# A nanobody against a deazaflavin-dependent oxidoreductase

The starting design is a 112-residue nanobody that rests all three CDRs and part of its framework against the target, a nitroreductase family deazaflavin-dependent oxidoreductase from a Chloroflexota bacterium.

Target: MPIPDVVPFYGSVKDQLIAEIREFGHAVTGIYVGRQALVLTTTGARSGEPRVSPLAYSMDDGRYVVTASRGGSPRHPSWYLNLVANPIVTIEVDGQAIRARAIVAAGRERERLWNQHIALHPGIGAYRDMTSREIPVVVLEPIR

Starting binder: EVQLVESGGGLVQAGGSLRLSCVASGIPLRFRPLAWYRQPPGNERDWVATIDATRTNYADSVKGRFTVSRDNAKNTLYLQMNSLEPEDTATYYCWDFDLDIWGQGTLVTVSS

A model of the two together, with the target as the first chain:
Amino acid sequence: MPIPDVVPFYGSVKDQLIAEIREFGHAVTGIYVGRQALVLTTTGARSGEPRVSPLAYSMDDGRYVVTASRGGSPRHPSWYLNLVANPIVTIEVDGQAIRARAIVAAGRERERLWNQHIALHPGIGAYRDMTSREIPVVVLEPIR
Amino acid sequence: EVQLVESGGGLVQAGGSLRLSCVASGIPLRFRPLAWYRQPPGNERDWVATIDATRTNYADSVKGRFTVSRDNAKNTLYLQMNSLEPEDTATYYCWDFDLDIWGQGTLVTVSS
Repeated sequence: MPIPDVVPFYGSVKDQLIAEIREFGHAVTGIYVGRQALVLTTTGARSGEPRVSPLAYSMDDGRYVVTASRGGSPRHPSWYLNLVANPIVTIEVDGQAIRARAIVAAGRERERLWNQHIALHPGIGAYRDMTSREIPVVVLEPIR
Repeated sequence: EVQLVESGGGLVQAGGSLRLSCVASGIPLRFRPLAWYRQPPGNERDWVATIDATRTNYADSVKGRFTVSRDNAKNTLYLQMNSLEPEDTATYYCWDFDLDIWGQGTLVTVSS
């Protein structure tokens, strides 16, 4: 992956990742270099304010799959709670903004999607052992 | 409370080597995505190196000269810096991706 001659820095690493995904379609610095990442925008469940998160993803039959691992934390991330309350979200990936419906996977489908996801992102698999909560697997299905 | 504390900075001659440490308290570092950044005087922070459960990555400007590693027993992230150049002069920070927290930084000055 070529690094552009000039990569502007935006105040925080999270903001830098968001800006890189938006500008280049992928990360060019930091933790997501060489990995599939998207920008997820959810609506705050009580505030109504947008929440923007850079997340690793995997693909399943044209759908985008993310996990609510939060680094193995015992608490779910806010974006997960938001999409449970308001399942219409926006994802930014490959230079496109896409409306999507969030579907929390369950049962055998959840296990299948989890195994596919951690094959691409093995560090996320390790987080399962760091928390007693079951890490949600969320399907982001484009709305056409 | 989770804290990251960098150390090992100092004055070094061009061509020299230095090893930086980032000691974590309050959370085990094992498997965590971690990074080194640096802020040259009067400039923005630049990404230096990343380590996660399976890989390391480096900015082109340091590739081949710097090595990131971790010691889980000591809960410490390292940056080995070799063949130092004056352009490597900066305050170096360690950073935890999941928590979005920084250490306080350690100054490295490389003299010509």

Numbering is sequential along each chain and follows no antibody scheme. CDR1 lies by the target helix carrying A126 and Y127, while CDR2 runs along the target loop from G30 to R35. CDR3 reaches target V13, L17, I31 and Y32, and the framework covers target F9 and V13.

The structures and the effects on binding are all computed, judged from predicted interfaces rather than measured. Each variant is made from the best design so far, the incumbent.

## CDR3 and the interface arginines

The predicted affinity of the F97E variant comes out behind that of the starting design. Binder F97 lays its ring against target L17, I31 and Y32, and with glutamate there the binder has no reliable pose. A carboxylate is probably costly to bury among such greasy side chains.

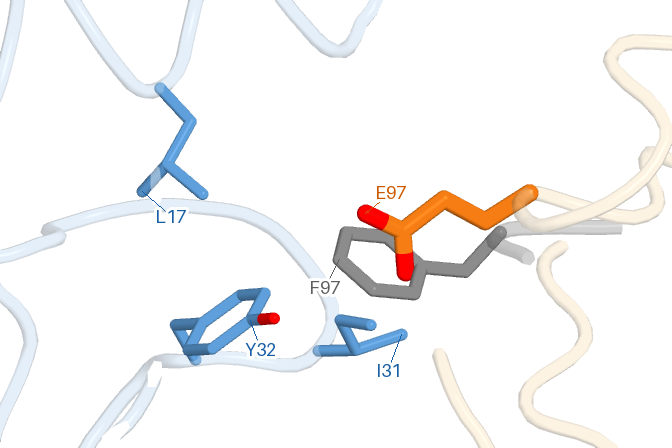
Binder F97E beside target L17, I31 and Y32, with the old side chain gray, the new one orange and target residues blue. In every panel, a dashed line is a polar contact in that particular model; a bond that most other predictions lack is treated as absent in the text.

Binding under R55K is predicted to be impaired. Binder R55, in CDR2, hydrogen-bonds to the backbone of target I31 and V33 and leans on target R35 despite their like charges. Lysine may keep the repulsion without the compensating bonds, though the variant's placement is too uncertain to tell.

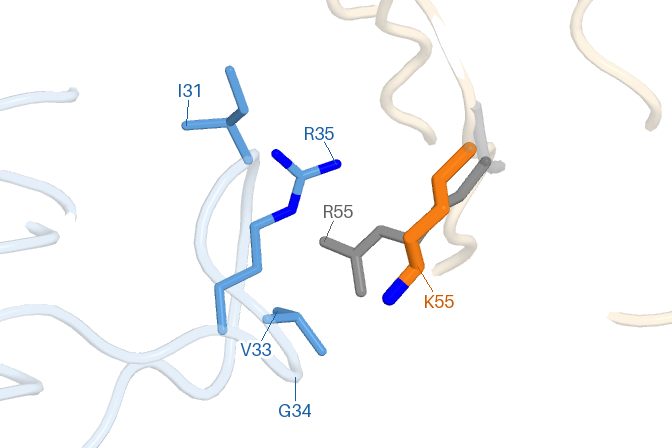
Binder R55K beside target I31, V33, G34 and R35.

The takeaway for W95Y is that predicted binding improves greatly, and this variant becomes the incumbent. Both rings touch target V13, but with tyrosine in place binder F97 reaches V13 too. The smaller ring may let CDR3 settle more closely against that helix.

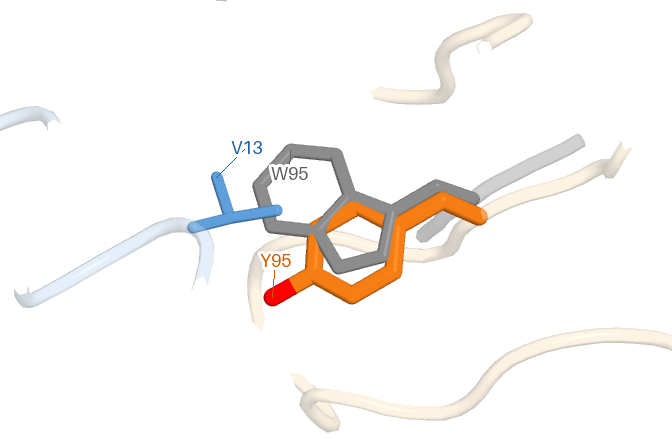
Binder W95Y beside target V13.

R32G seems to hurt modelled binding badly. Binder R32, in CDR1, hydrogen-bonds to the backbone of target G71, whereas glycine only grazes target Y127. The lost reach and a floppier loop could both contribute.

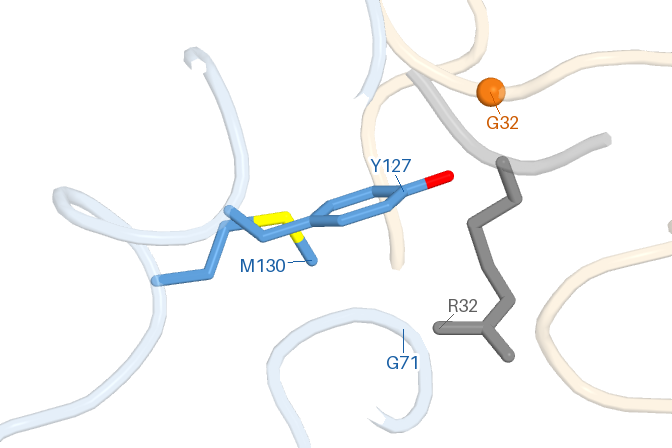
Binder R32G with target G71, Y127 and M130.

If the binder takes on Y95H and D98E together, its engagement with the target is expected to be enhanced, and both mutations are carried forward. Histidine keeps the contact with target V13. Glutamate, like the aspartate it replaces, sits against target G71 and hydrogen-bonds to target Y127. These unchanged partners don't explain the gain, and neither mutation can be credited alone.

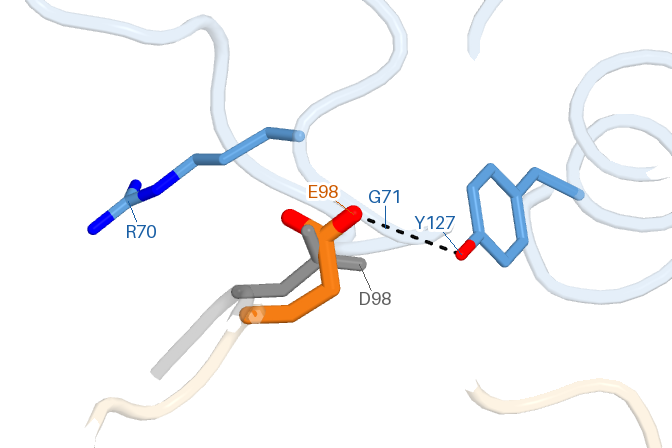
Binder D98E with target R70, G71 and Y127.

## The hydrophobic patch and its surroundings

Set against the incumbent, the F97W variant comes out about even in predicted affinity, so phenylalanine stays. Either ring spans target V13, K14, L17, I31 and Y32, which suggests there is room for a larger aromatic. Elsewhere, the variant loses a hydrogen bond from binder E44 to the backbone of target F9.

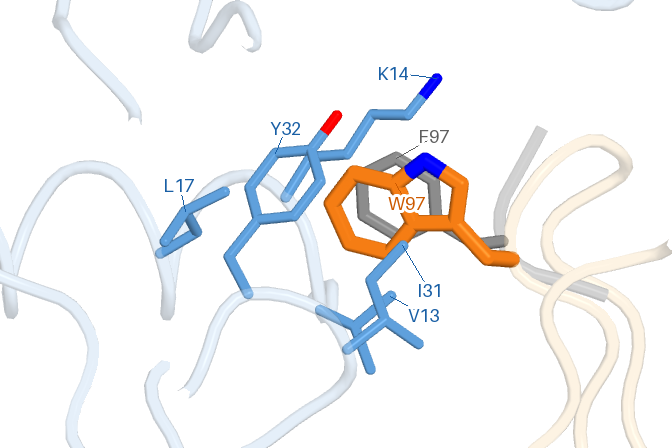
Binder F97W among target V13, K14, L17, I31 and Y32.

Under F97I, computed binding is severely impaired. The ring that spanned those target residues gives way to a branched side chain, and the binder can no longer be placed with confidence. Hydrophobicity alone appears insufficient here, perhaps because isoleucine lacks the ring's reach and flat face.

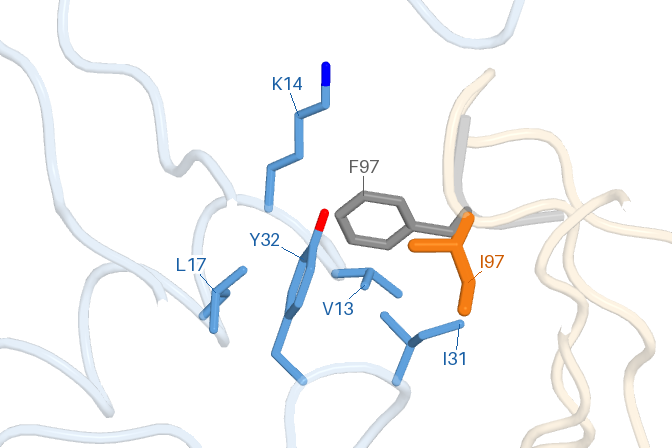
Binder F97I among target V13, K14, L17, I31 and Y32.

For F31W with T50I, the upshot is that predicted binding deteriorates sharply. Binder position 31 still meets target A126 and position 50 still meets target G30 and I31, while binder E44 loses its bond to target F9. The extra bulk may fit poorly at either site, but the contacts don't say which.

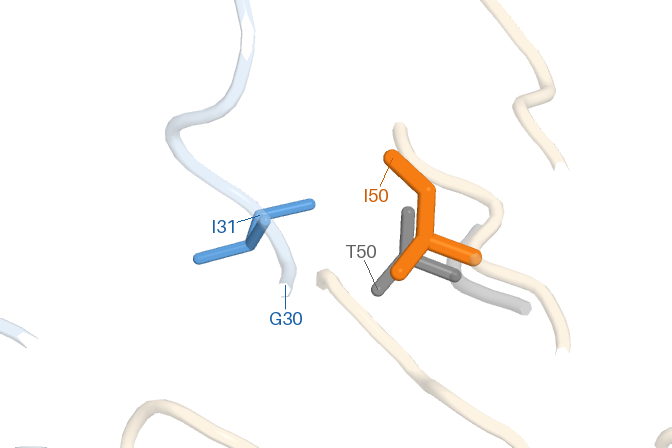
Binder T50I beside target G30 and I31.

R32V with F97L looks very damaging to modelled binding. In the incumbent, binder R32 only brushes target G71 and M130, while F97 covers the hydrophobic patch. The variant has no dependable pose. Losing the ring is a plausible cause, but position 32 has also been sensitive to mutation.

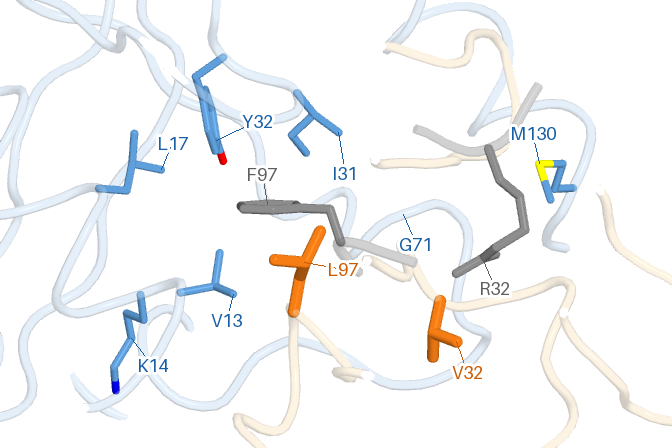
Binder F97L and R32V with target V13, K14, L17, I31, Y32, G71 and M130.

If the binder takes on D100Y, its engagement is predicted to be greatly impaired. Binder D100 skims target S12 and V13, whereas tyrosine lies against target K14. Binder F97 meanwhile trades target L17 for G30, so the new bulk may nudge that ring out of its seat.

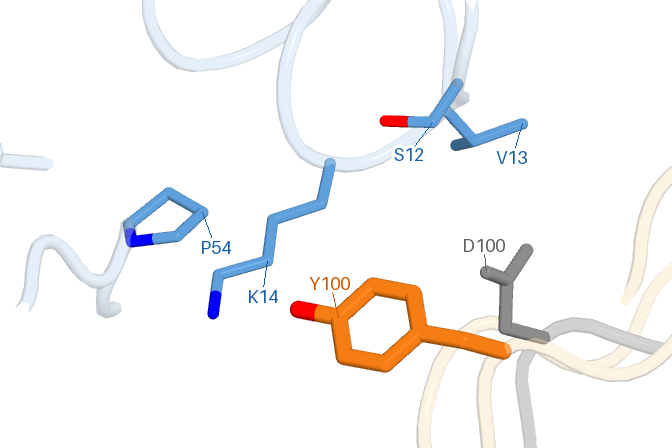
Binder D100Y with target S12, V13, K14 and P54.

## Along the target's G30 to R35 loop

The predicted affinity of the variant with D52G and R55F falls behind the incumbent's. Glycine removes the salt bridge to target R35, and phenylalanine still touches R35 but cannot bond to the backbone of target I31 and V33. Binder T50 gains a hydrogen bond to the target G30 backbone and binder N57 closes on target V33, while binder E44 loses its bond to target F9. The gains apparently fail to cover the losses.

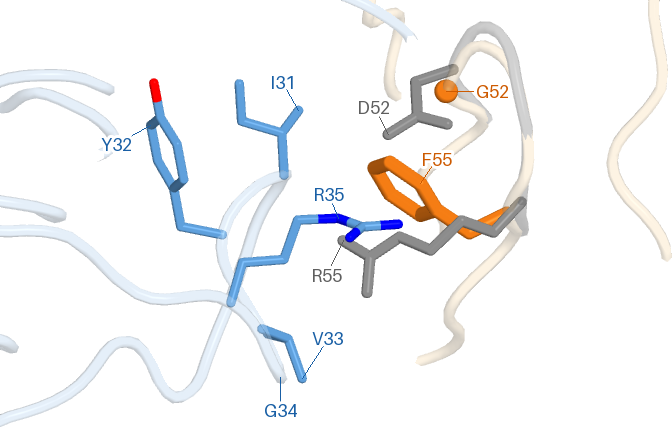
Binder R55F and D52G along target I31 to R35.

Binding under R32E with F97L is expected to be far weaker. The pair reverses a charge near target G71 and M130 and takes the ring off the hydrophobic patch, leaving no trustworthy pose. F97L is shared with the R32V variant, which makes it a suspect without isolating it.

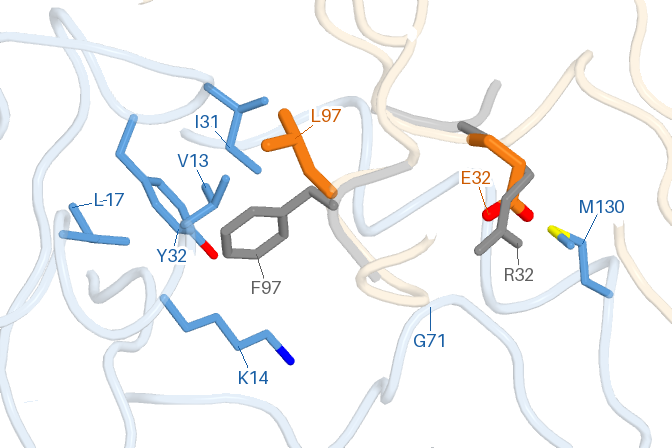
Binder F97L and R32E, laid onto the earlier design's pose, with target V13, K14, L17, I31, Y32, G71 and M130.

The verdict on T50I with F97H is that predicted binding deteriorates greatly. Binder T50 and F97 both touch target I31 in the incumbent, and with both replaced the docking is uncertain. Histidine may be too small and polar for the patch, but T50I could also be responsible.

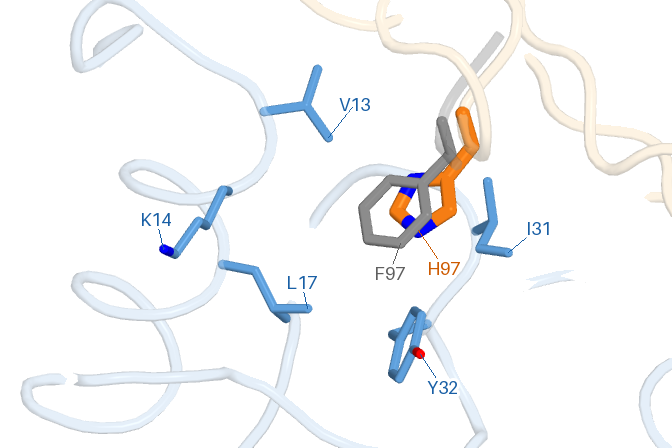
Binder F97H among target V13, K14, L17, I31 and Y32.

P33I with N57S appears to hurt computed binding severely. Binder P33 rests on target I31 and binder N57 lightly touches target V33, but the variant has no clear pose to compare. Proline may help hold CDR1 in shape, although the two effects cannot be separated.

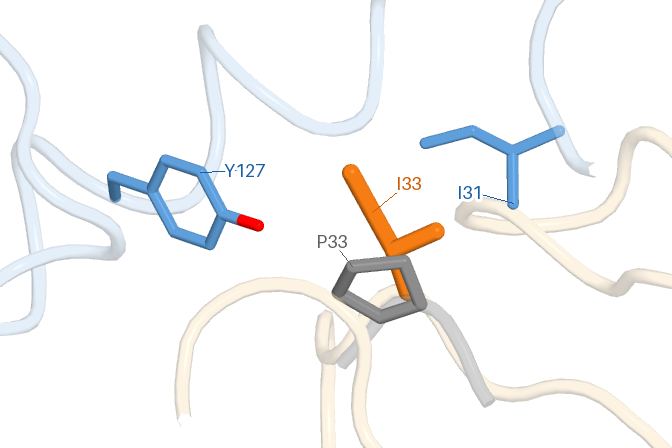
Binder P33I with target I31 and Y127.

With D52S, the binder's engagement is expected to be impaired. The salt bridge to target R35 dwindles to a glancing contact, and binder R55 loses its bond to the target V33 backbone. Binder T50 again gains a bond to target G30, and binder N57 firmer contact with target V33. Since this mutation comes alone, it argues that the negative charge opposite R35 matters.

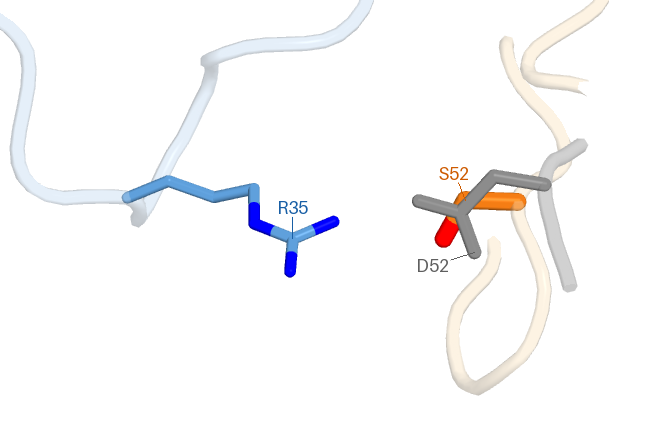
Binder D52S beside target R35.

The modelled affinity of the R55M variant comes out about level with the incumbent's, so arginine stays. Methionine keeps the contact with target R35 but gives up the backbone hydrogen bonds. Binder N57 settles on target V33, and binder E98 loses its bond to target Y127. Relief from charge repulsion may offset the lost bonds.

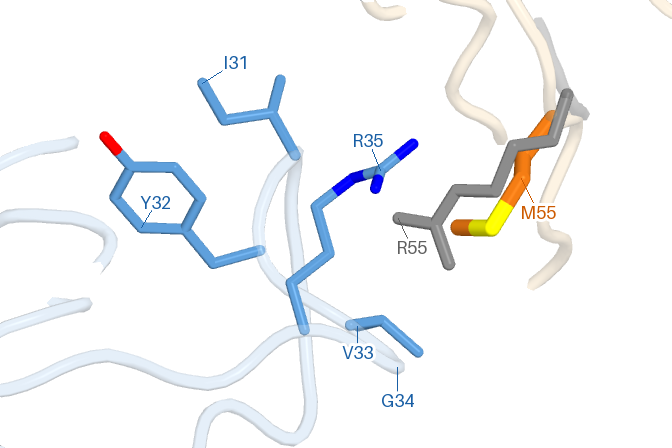
Binder R55M along target I31 to R35.

## CDR1 and the target's A126 helix

Binding under F31R is predicted to improve, and the mutation is kept. Arginine preserves phenylalanine's contact with target A126 and adds a salt bridge to target D129. The pose shifts, bringing binder I27, R32 and P33 against target M130, Y127 and G123, respectively. The hydrogen bonds from binder E44 to target F9 and from binder E98 to target Y127 disappear, but the charge pair and closer CDR1 packing probably outweigh them.

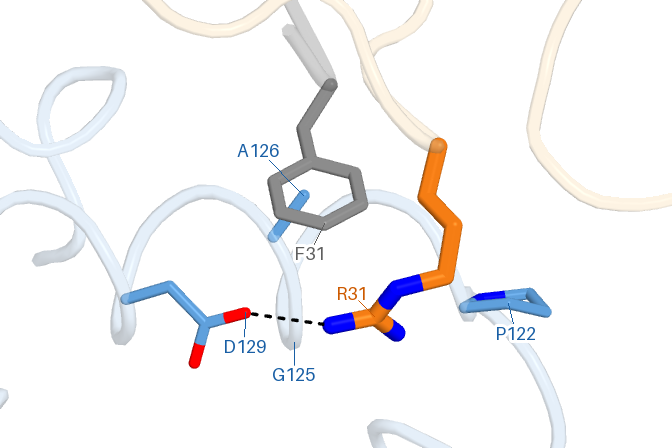
Binder F31R with target P122, G125, A126 and D129.

## The whole interface

The best design carries F31R, W95H (by way of tyrosine) and D98E. Its interface is confidently modelled, and it is predicted to bind far better than the start.

Final binder: EVQLVESGGGLVQAGGSLRLSCVASGIPLRRRPLAWYRQPPGNERDWVATIDATRTNYADSVKGRFTVSRDNAKNTLYLQMNSLEPEDTATYYCHDFELDIWGQGTLVTVSS

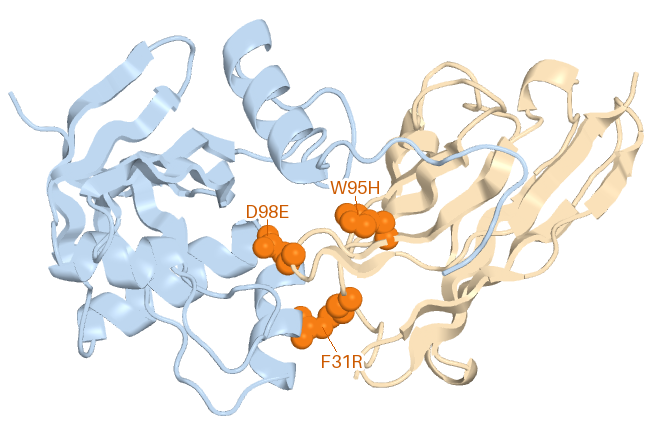
The final complex, with the target pale blue, the binder pale orange and side chains that differ from the start as orange spheres.

The predictions favor a large, hydrophobic aromatic at binder position 97, either phenylalanine or tryptophan, linking the target's V13 helix to its I31 and Y32. Next to it, binder position 95 does better with a ring smaller than tryptophan: tyrosine, or histidine when paired with E98. Complementary charges are favored too, with binder R31 facing target D129 and binder D52 facing target R35. Binder position 55 accepts arginine or methionine, but does worse with lysine.

On the binder, the predictions argue against glutamate or isoleucine at 97, glycine at 32 and tyrosine at 100. They also favor keeping P33 and T50 against target I31, though the evidence for those two comes only from paired mutations.